# Minibinder variants against a DUF2087 domain-containing protein

Target, a DUF2087 domain-containing protein: MEPTVPTVSEKLSRYLDAEGRLKGWPSKRSDQLQALDYLAARLPAGVEWSERELNELLKSLHTFGDWALLRRDLYDARLLDRSLDGRRYWKVPRA

Starting binder: SPSSPRETRRLMRELRRFPRQARRVAPVLSRPNQEYVAMLIRRGMRAEGEEQRTIVRVIRKILAHARRNLARERAARGEPPAQ

A model of the two together, with the target as the first chain:
Amino acid sequence: MEPTVPTVSEKLSRYLDAEGRLKGWPSKRSDQLQALDYLAARLPAGVEWSERELNELLKSLHTFGDWALLRRDLYDARLLDRSLDGRRYWKVPRA
Amino acid sequence: SPSSPRETRRLMRELRRFPRQARRVAPVLSRPNQEYVAMLIRRGMRAEGEEQRTIVRVIRKILAHARRNLARERAARGEPPAQ
Repeated sequence: MEPTVPTVSEKLSRYLDAEGRLKGWPSKRSDQLQALDYLAARLPAGVEWSERELNELLKSLHTFGDWALLRRDLYDARLLDRSLDGRRYWKVPRA
Repeated sequence: SPSSPRETRRLMRELRRFPRQARRVAPVLSRPNQEYVAMLIRRGMRAEGEEQRTIVRVIRKILAHARRNLARERAARGEPPAQ
């Protein structure tokens, strides 16, 4: 049985609102990586998304209006992948 | 762009049906996906226009994928398809 949403660290919790959305973007890269792992855990696996659809998913996970930053950072962290033409995105499967 | 009143009513009817659809496939939804569907439904109920249309498409994709997974698992166990 898969666990519920993973417990967040005390450091990450300061960046979350009552609904579990990121309300700020950390300045330290290590905290950013924790936030990206948190976001990736909430993205559905096994589905392909258009960029617009992925943007709506990301909007539901944060409050500061920078879904393009989050999408790029997820891709750079190898948590999200995309087709060569950039029209489809998907979560990188975990082992 | 705004939805017509007819389209808005259709989207709202679909959004109201999603919780039952999600419960039917819950055994094959991961916990994050279960939470996402609930959050997206609430957001979709408050949204309008292109945002609402996109949210509904996202939920449809999650649930369609889950239905395929459920059907695959039932077939592997020799169970009849769900109606």

Every structure and outcome here is computed, and none comes from measurement.

## Round 1: Lys61→Tyr

What happens when tyrosine replaces Lys61 in the binder's third helix? The variant is predicted to bind far worse than the baseline (the best design so far, here the starting binder).

Lysine lies against target Val47 and Trp49, hydrogen-bonds to the Glu48 backbone and forms a salt bridge with Glu53. The variant has no reliable pose, perhaps because a rigid, neutral ring cannot replace a flexible, positively charged chain.

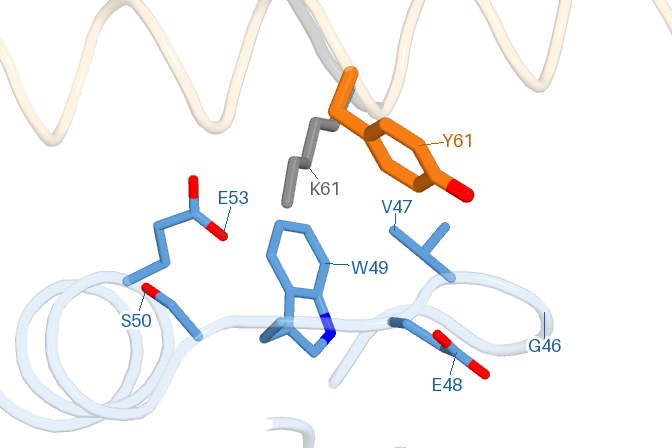
Lys61→Tyr laid onto the baseline pose, with the old side chain gray, the new one orange and target residues, including Trp49 and Glu53, blue. Dashes in these pictures mark polar contacts in a single prediction; only those that persist from model to model count as bonds in the text.

## Round 2: His65→Gln

How does glutamine fare in place of His65, a turn further along the binder's helix? Predicted binding is far worse, so histidine stays.

His65 rests on target Gly46 and Val47 and hydrogen-bonds to the Gly46 backbone. Glutamine's longer, flexible chain may suit this loop poorly, but the variant cannot be placed with enough certainty to tell.

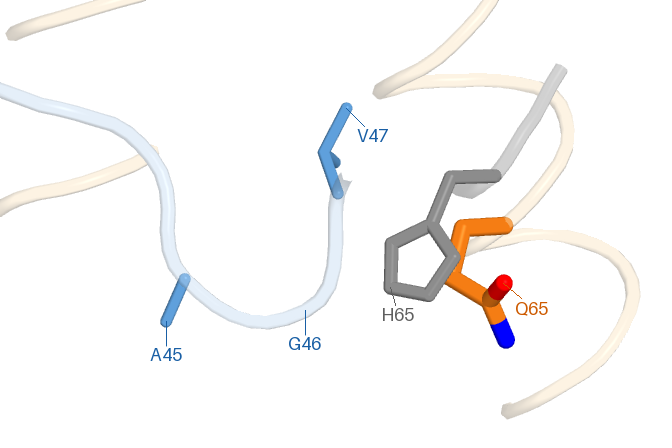
His65→Gln beside target Ala45, Gly46 and Val47.

## Round 3: Ile62→Trp

What does tryptophan do in place of Ile62 in the binder's third helix? It is predicted to bind about as well and is not kept.

Isoleucine meets target Pro44 and Trp49, whereas tryptophan retains only Pro44. The pose shifts, with binder Tyr36 gaining a hydrogen bond to the target's Leu57 backbone and binder His65 reaching target Ala45. Gains and losses may cancel.

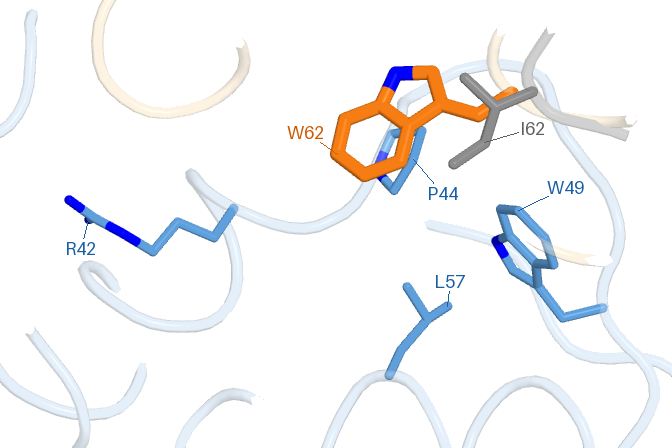
Ile62→Trp among target Arg42, Pro44, Trp49 and Leu57.

## Round 4: Ile55→Leu

Does exchanging Ile55 for its isomer leucine matter in the binder's third helix? The variant is predicted to bind better and becomes the baseline.

Either side chain only grazes target Glu56. Elsewhere, binder Tyr36 gains contact with target Ser60 and a hydrogen bond to the Leu57 backbone. The benefit may be indirect, with leucine subtly altering how the helices sit.

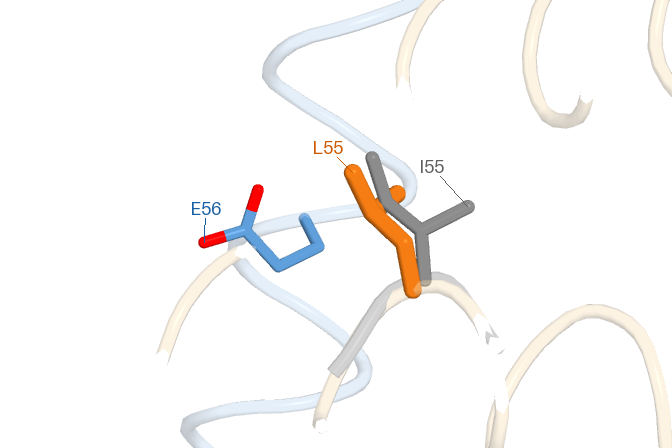
Ile55→Leu near target Glu56.

## Round 5: Thr54→Lys

What if the neighboring binder residue, Thr54, becomes lysine? This design is predicted to bind far worse and is set aside.

Threonine nestles against target Arg52, Glu53 and Glu56. No dependable pose emerges with lysine. Although two acidic neighbors might attract its charge, the site may lack room for so long a chain.

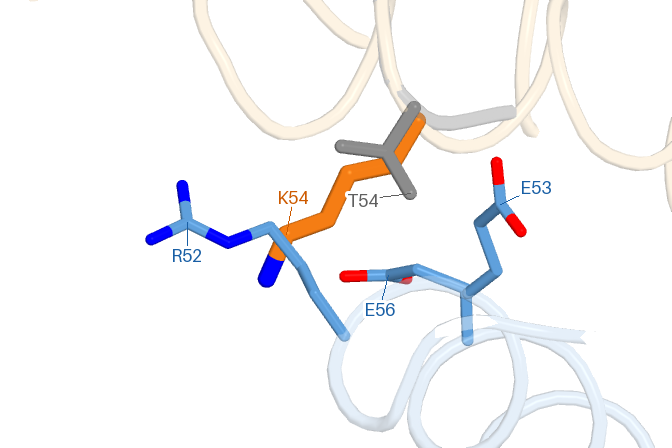
Thr54→Lys overlaid on the baseline pose, with target Arg52, Glu53 and Glu56.

## Round 6: Val58→Leu

How does leucine compare with Val58 in the binder's third helix? Binding is predicted to be far worse, and valine remains.

Valine sits against target Trp49, Glu53 and Leu57. Leucine is also hydrophobic but has an extra carbon, and its complex cannot be modelled confidently. This suggests a snug site where shape matters.

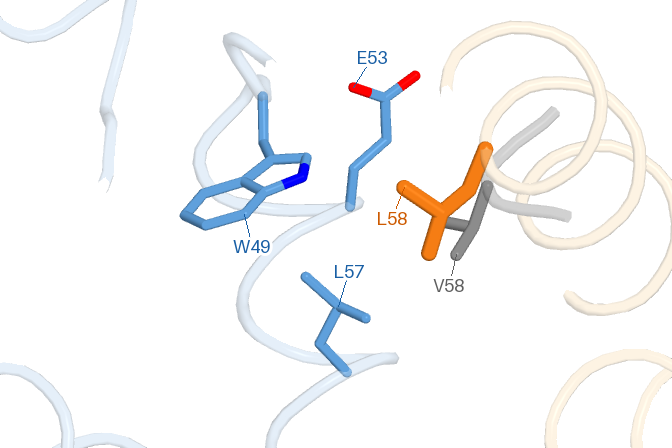
Val58→Leu with target Trp49, Glu53 and Leu57.

## Round 7: Glu35→Gln

What follows from changing Glu35 to glutamine in the binder's second helix? Better binding is predicted, and the mutation joins Leu55 in the baseline.

Glutamate only brushes target Arg42, and glutamine has no lasting target contact. The mutation removes a negative charge at nearly constant size, but the contacts do not explain the gain.

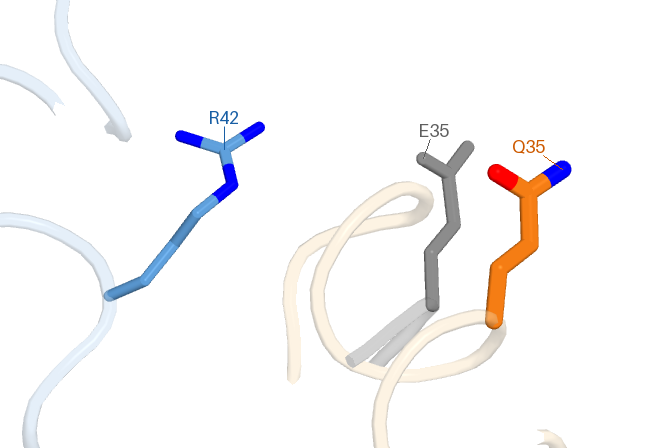
Glu35→Gln near target Arg42.

## Round 8: Arg57→His

What is the effect of histidine at Arg57 in the binder's third helix? The variant is predicted to bind far worse, leaving the baseline unchanged.

Arginine's salt bridge to target Glu53 gives way to a hydrogen bond and packing against the same residue. Binder Glu50 also stops packing against target Arg52. The ring may disturb the local fit by sitting close to Glu53.

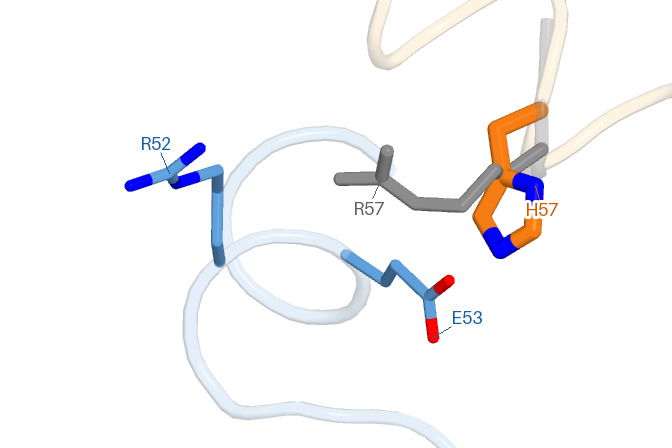
Arg57→His beside target Arg52 and Glu53.

## Round 9: Leu29→Met

Does methionine at Leu29, in a binder loop, make a difference? Predicted binding is about the same, so leucine stays.

Leucine has only a glancing contact with target Glu2, and methionine has no consistent partner. Swapping hydrophobic residues at this fringe probably changes little.

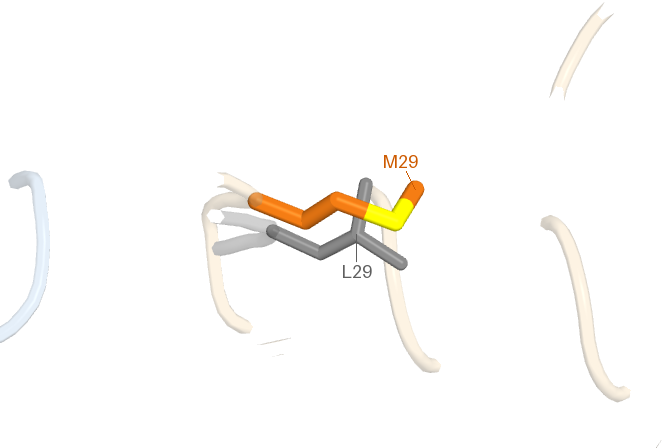
Leu29→Met, with no target residue near enough to draw.

## Round 10: Lys61→Val

How does the binder respond to valine in place of Lys61? It is predicted to bind far worse, and the mutation is dropped.

No trustworthy pose results. Valine is hydrophobic like lysine's stem, but probably too short to cover target Val47 and Trp49. Its side chain also cannot bond to the target's Glu48 backbone or Glu53.

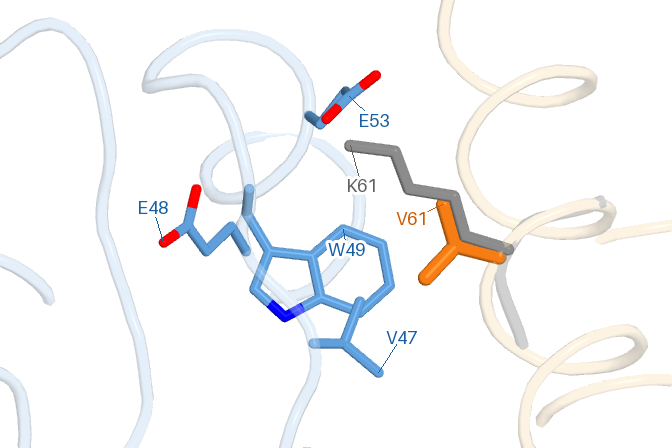
Lys61→Val overlaid on the baseline pose, with target Val47, Glu48, Trp49 and Glu53.

## Round 11: Lys61→His

And what about histidine at binder Lys61? Again the prediction is far worse binding, so lysine is retained.

This pose is also uncertain. Histidine can form hydrogen bonds, but it is shorter and mostly neutral. All three replacements suggest a need for lysine's reach across target Trp49 together with its charge beside Glu53.

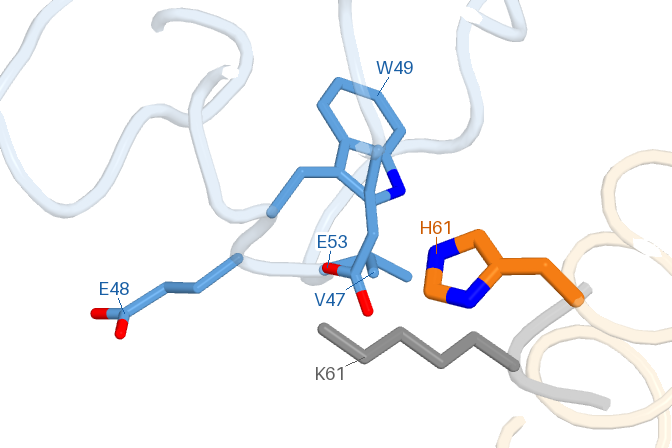
Lys61→His with target Val47, Glu48, Trp49 and Glu53.

## Round 12: Asn69→Thr

What does threonine do at Asn69, later in the binder's third helix? The design is predicted to bind much as before, and the baseline stands.

Neither residue holds a steady contact with the target, which probably explains the indifference.

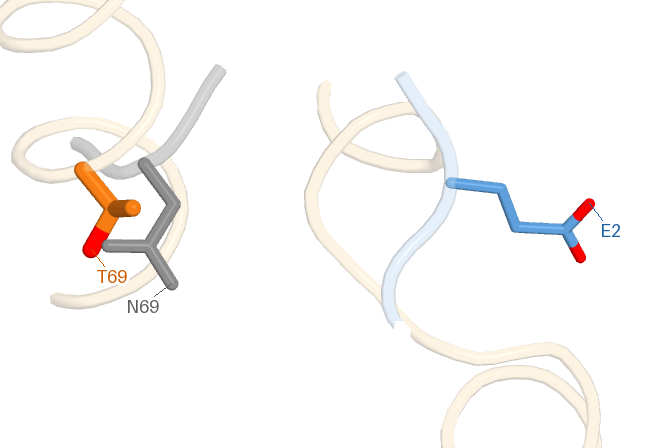
Asn69→Thr with target Glu2.

## Round 13: Ala82→Pro

What happens when Ala82 in the binder's tail becomes proline? Predicted binding hardly changes, and alanine is kept.

Proline restricts the backbone, but neither it nor alanine engages the target here, so a stiffer tail probably matters little.

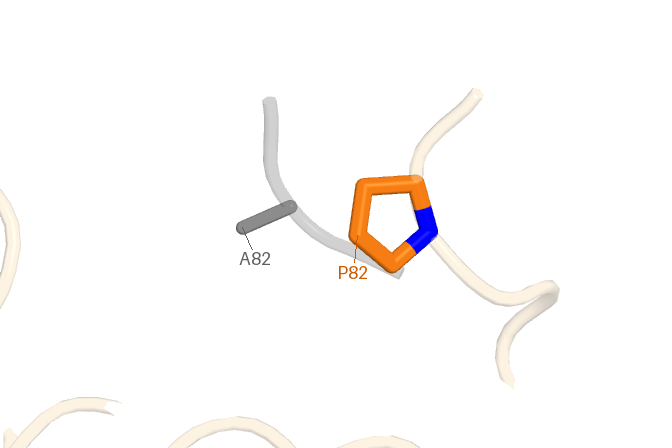
Ala82→Pro, with the old binder laid onto the new pose and no target residue close enough to show.

## Round 14: Thr54→Glu

How does glutamate fare at binder Thr54? It is predicted to bind far worse and is not adopted.

The variant finds no convincing pose. Glutamate could pair with target Arg52 but would also face the acidic Glu53 and Glu56. Since long chains of either charge do poorly, threonine's compact shape seems important.

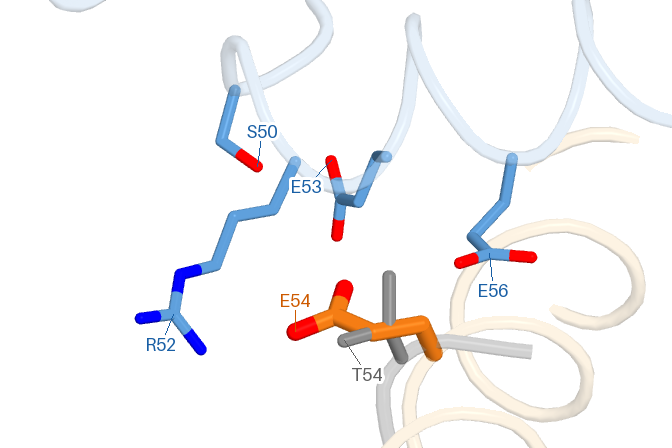
Thr54→Glu overlaid on the baseline pose, with target Arg52, Glu53 and Glu56.

## Round 15: Pro32→Glu

What if Pro32 in the binder's second helix becomes glutamate? The variant is predicted to bind worse, so proline remains.

Both residues merely skim target Arg42, and glutamate gains no salt bridge. The contacts leave the loss unexplained, though proline's rigidity may help shape this part of the helix.

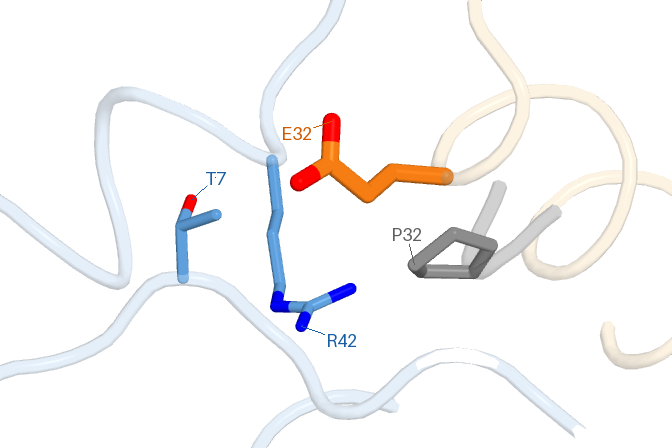
Pro32→Glu with target Thr7 and Arg42.

## Round 16: Arg57→Asn

How does asparagine compare with binder Arg57? The two designs are predicted to bind about equally, and arginine stays.

Asparagine loses the salt bridge and scarcely reaches target Glu53. That bridge therefore looks dispensable, and histidine's penalty more likely comes from its ring's fit than from lost charge.

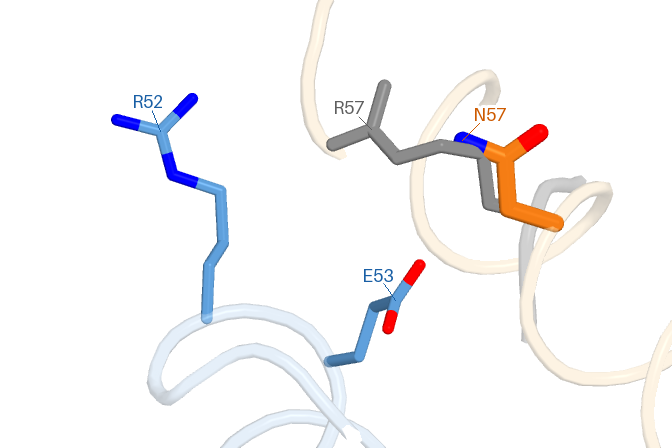
Arg57→Asn beside target Arg52 and Glu53.

## Round 17: Tyr36→Phe

What comes of replacing Tyr36 with phenylalanine in the binder's second helix? This variant is predicted to bind better and becomes the baseline.

Tyrosine lies against target Leu57, Ser60 and Leu61 and hydrogen-bonds to the Leu57 backbone. Phenylalanine gives up that bond, keeps the packing and adds target Arg42 and Pro44. Binder Asn33 also gains a hydrogen bond to the target's Arg42 backbone, and binder Leu40 meets target Leu57. Without its hydroxyl, the ring may settle more fully into this largely nonpolar patch.

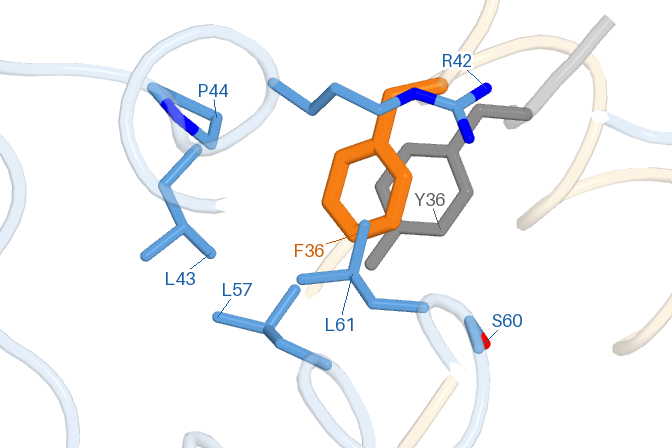
Tyr36→Phe among target Arg42, Pro44, Leu57, Ser60 and Leu61.

## Round 18: His65→Thr

What does threonine do in place of binder His65? Predicted binding is about level with the baseline, which keeps histidine.

Histidine now hydrogen-bonds to the backbones of target Ala45 and Gly46 and rests on Gly46 and Val47. Threonine retains only the Val47 contact, suggesting that those bonds add little net benefit.

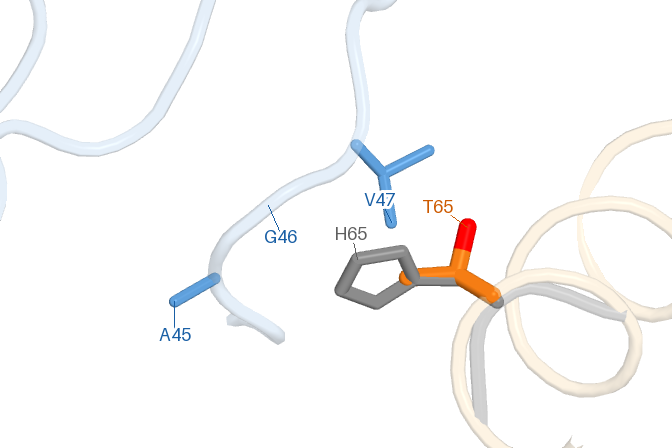
His65→Thr beside target Ala45, Gly46 and Val47.

## Round 19: His65→Asn

And how does asparagine fare at binder His65? It too is predicted to bind about as well and is not carried forward.

Asparagine preserves the bond to the target's Ala45 backbone and the contact with Val47, but loses Gly46. Compact polar residues seem acceptable here. Glutamine may be too long, although it is compared with an earlier baseline.

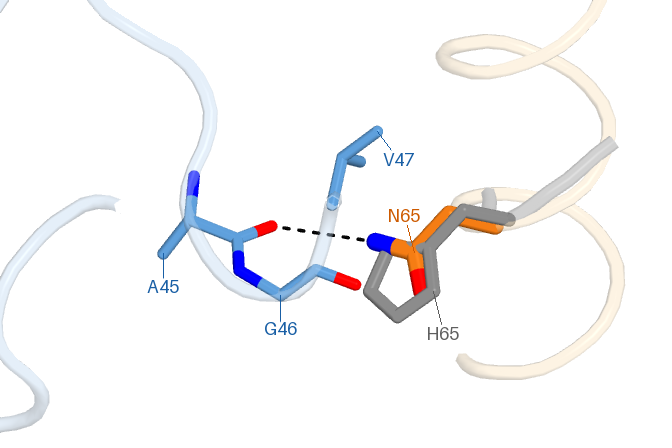
His65→Asn beside target Ala45, Gly46 and Val47.

## Glu35→Gln, Tyr36→Phe and Ile55→Leu together

The best design carries these three mutations and is predicted to bind far better than the start, with a confidently modelled interface.

Final binder: SPSSPRETRRLMRELRRFPRQARRVAPVLSRPNQQFVAMLIRRGMRAEGEEQRTLVRVIRKILAHARRNLARERAARGEPPAQ

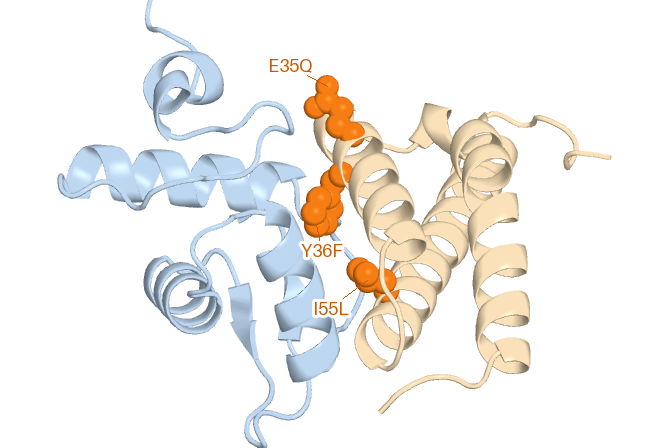
The final complex, with the target pale blue, the binder pale orange and the mutated side chains as orange spheres.

## What this target wants from a binder

The predictions favor a third helix that fits closely around target Trp49 and Glu53. On the binder, this means compact Thr54 and Val58, a hydrophobic residue at 62 and the long, positive Lys61. Binder position 65 accepts histidine, threonine or asparagine against target Val47.

On the binder's second helix, they favor phenylalanine at 36 against target Pro44, Leu57 and Leu61, with proline at 32. Binder Asn33 bonds to the target backbone, and binder Arg43 pairs with target Glu56, though neither is varied. The binder's Gln35 and Leu55 are preferred despite little direct contact.

The predictions argue against longer side chains at binder positions 54 and 58, replacing Lys61, and placing glutamate at 32, histidine at 57 or glutamine at 65.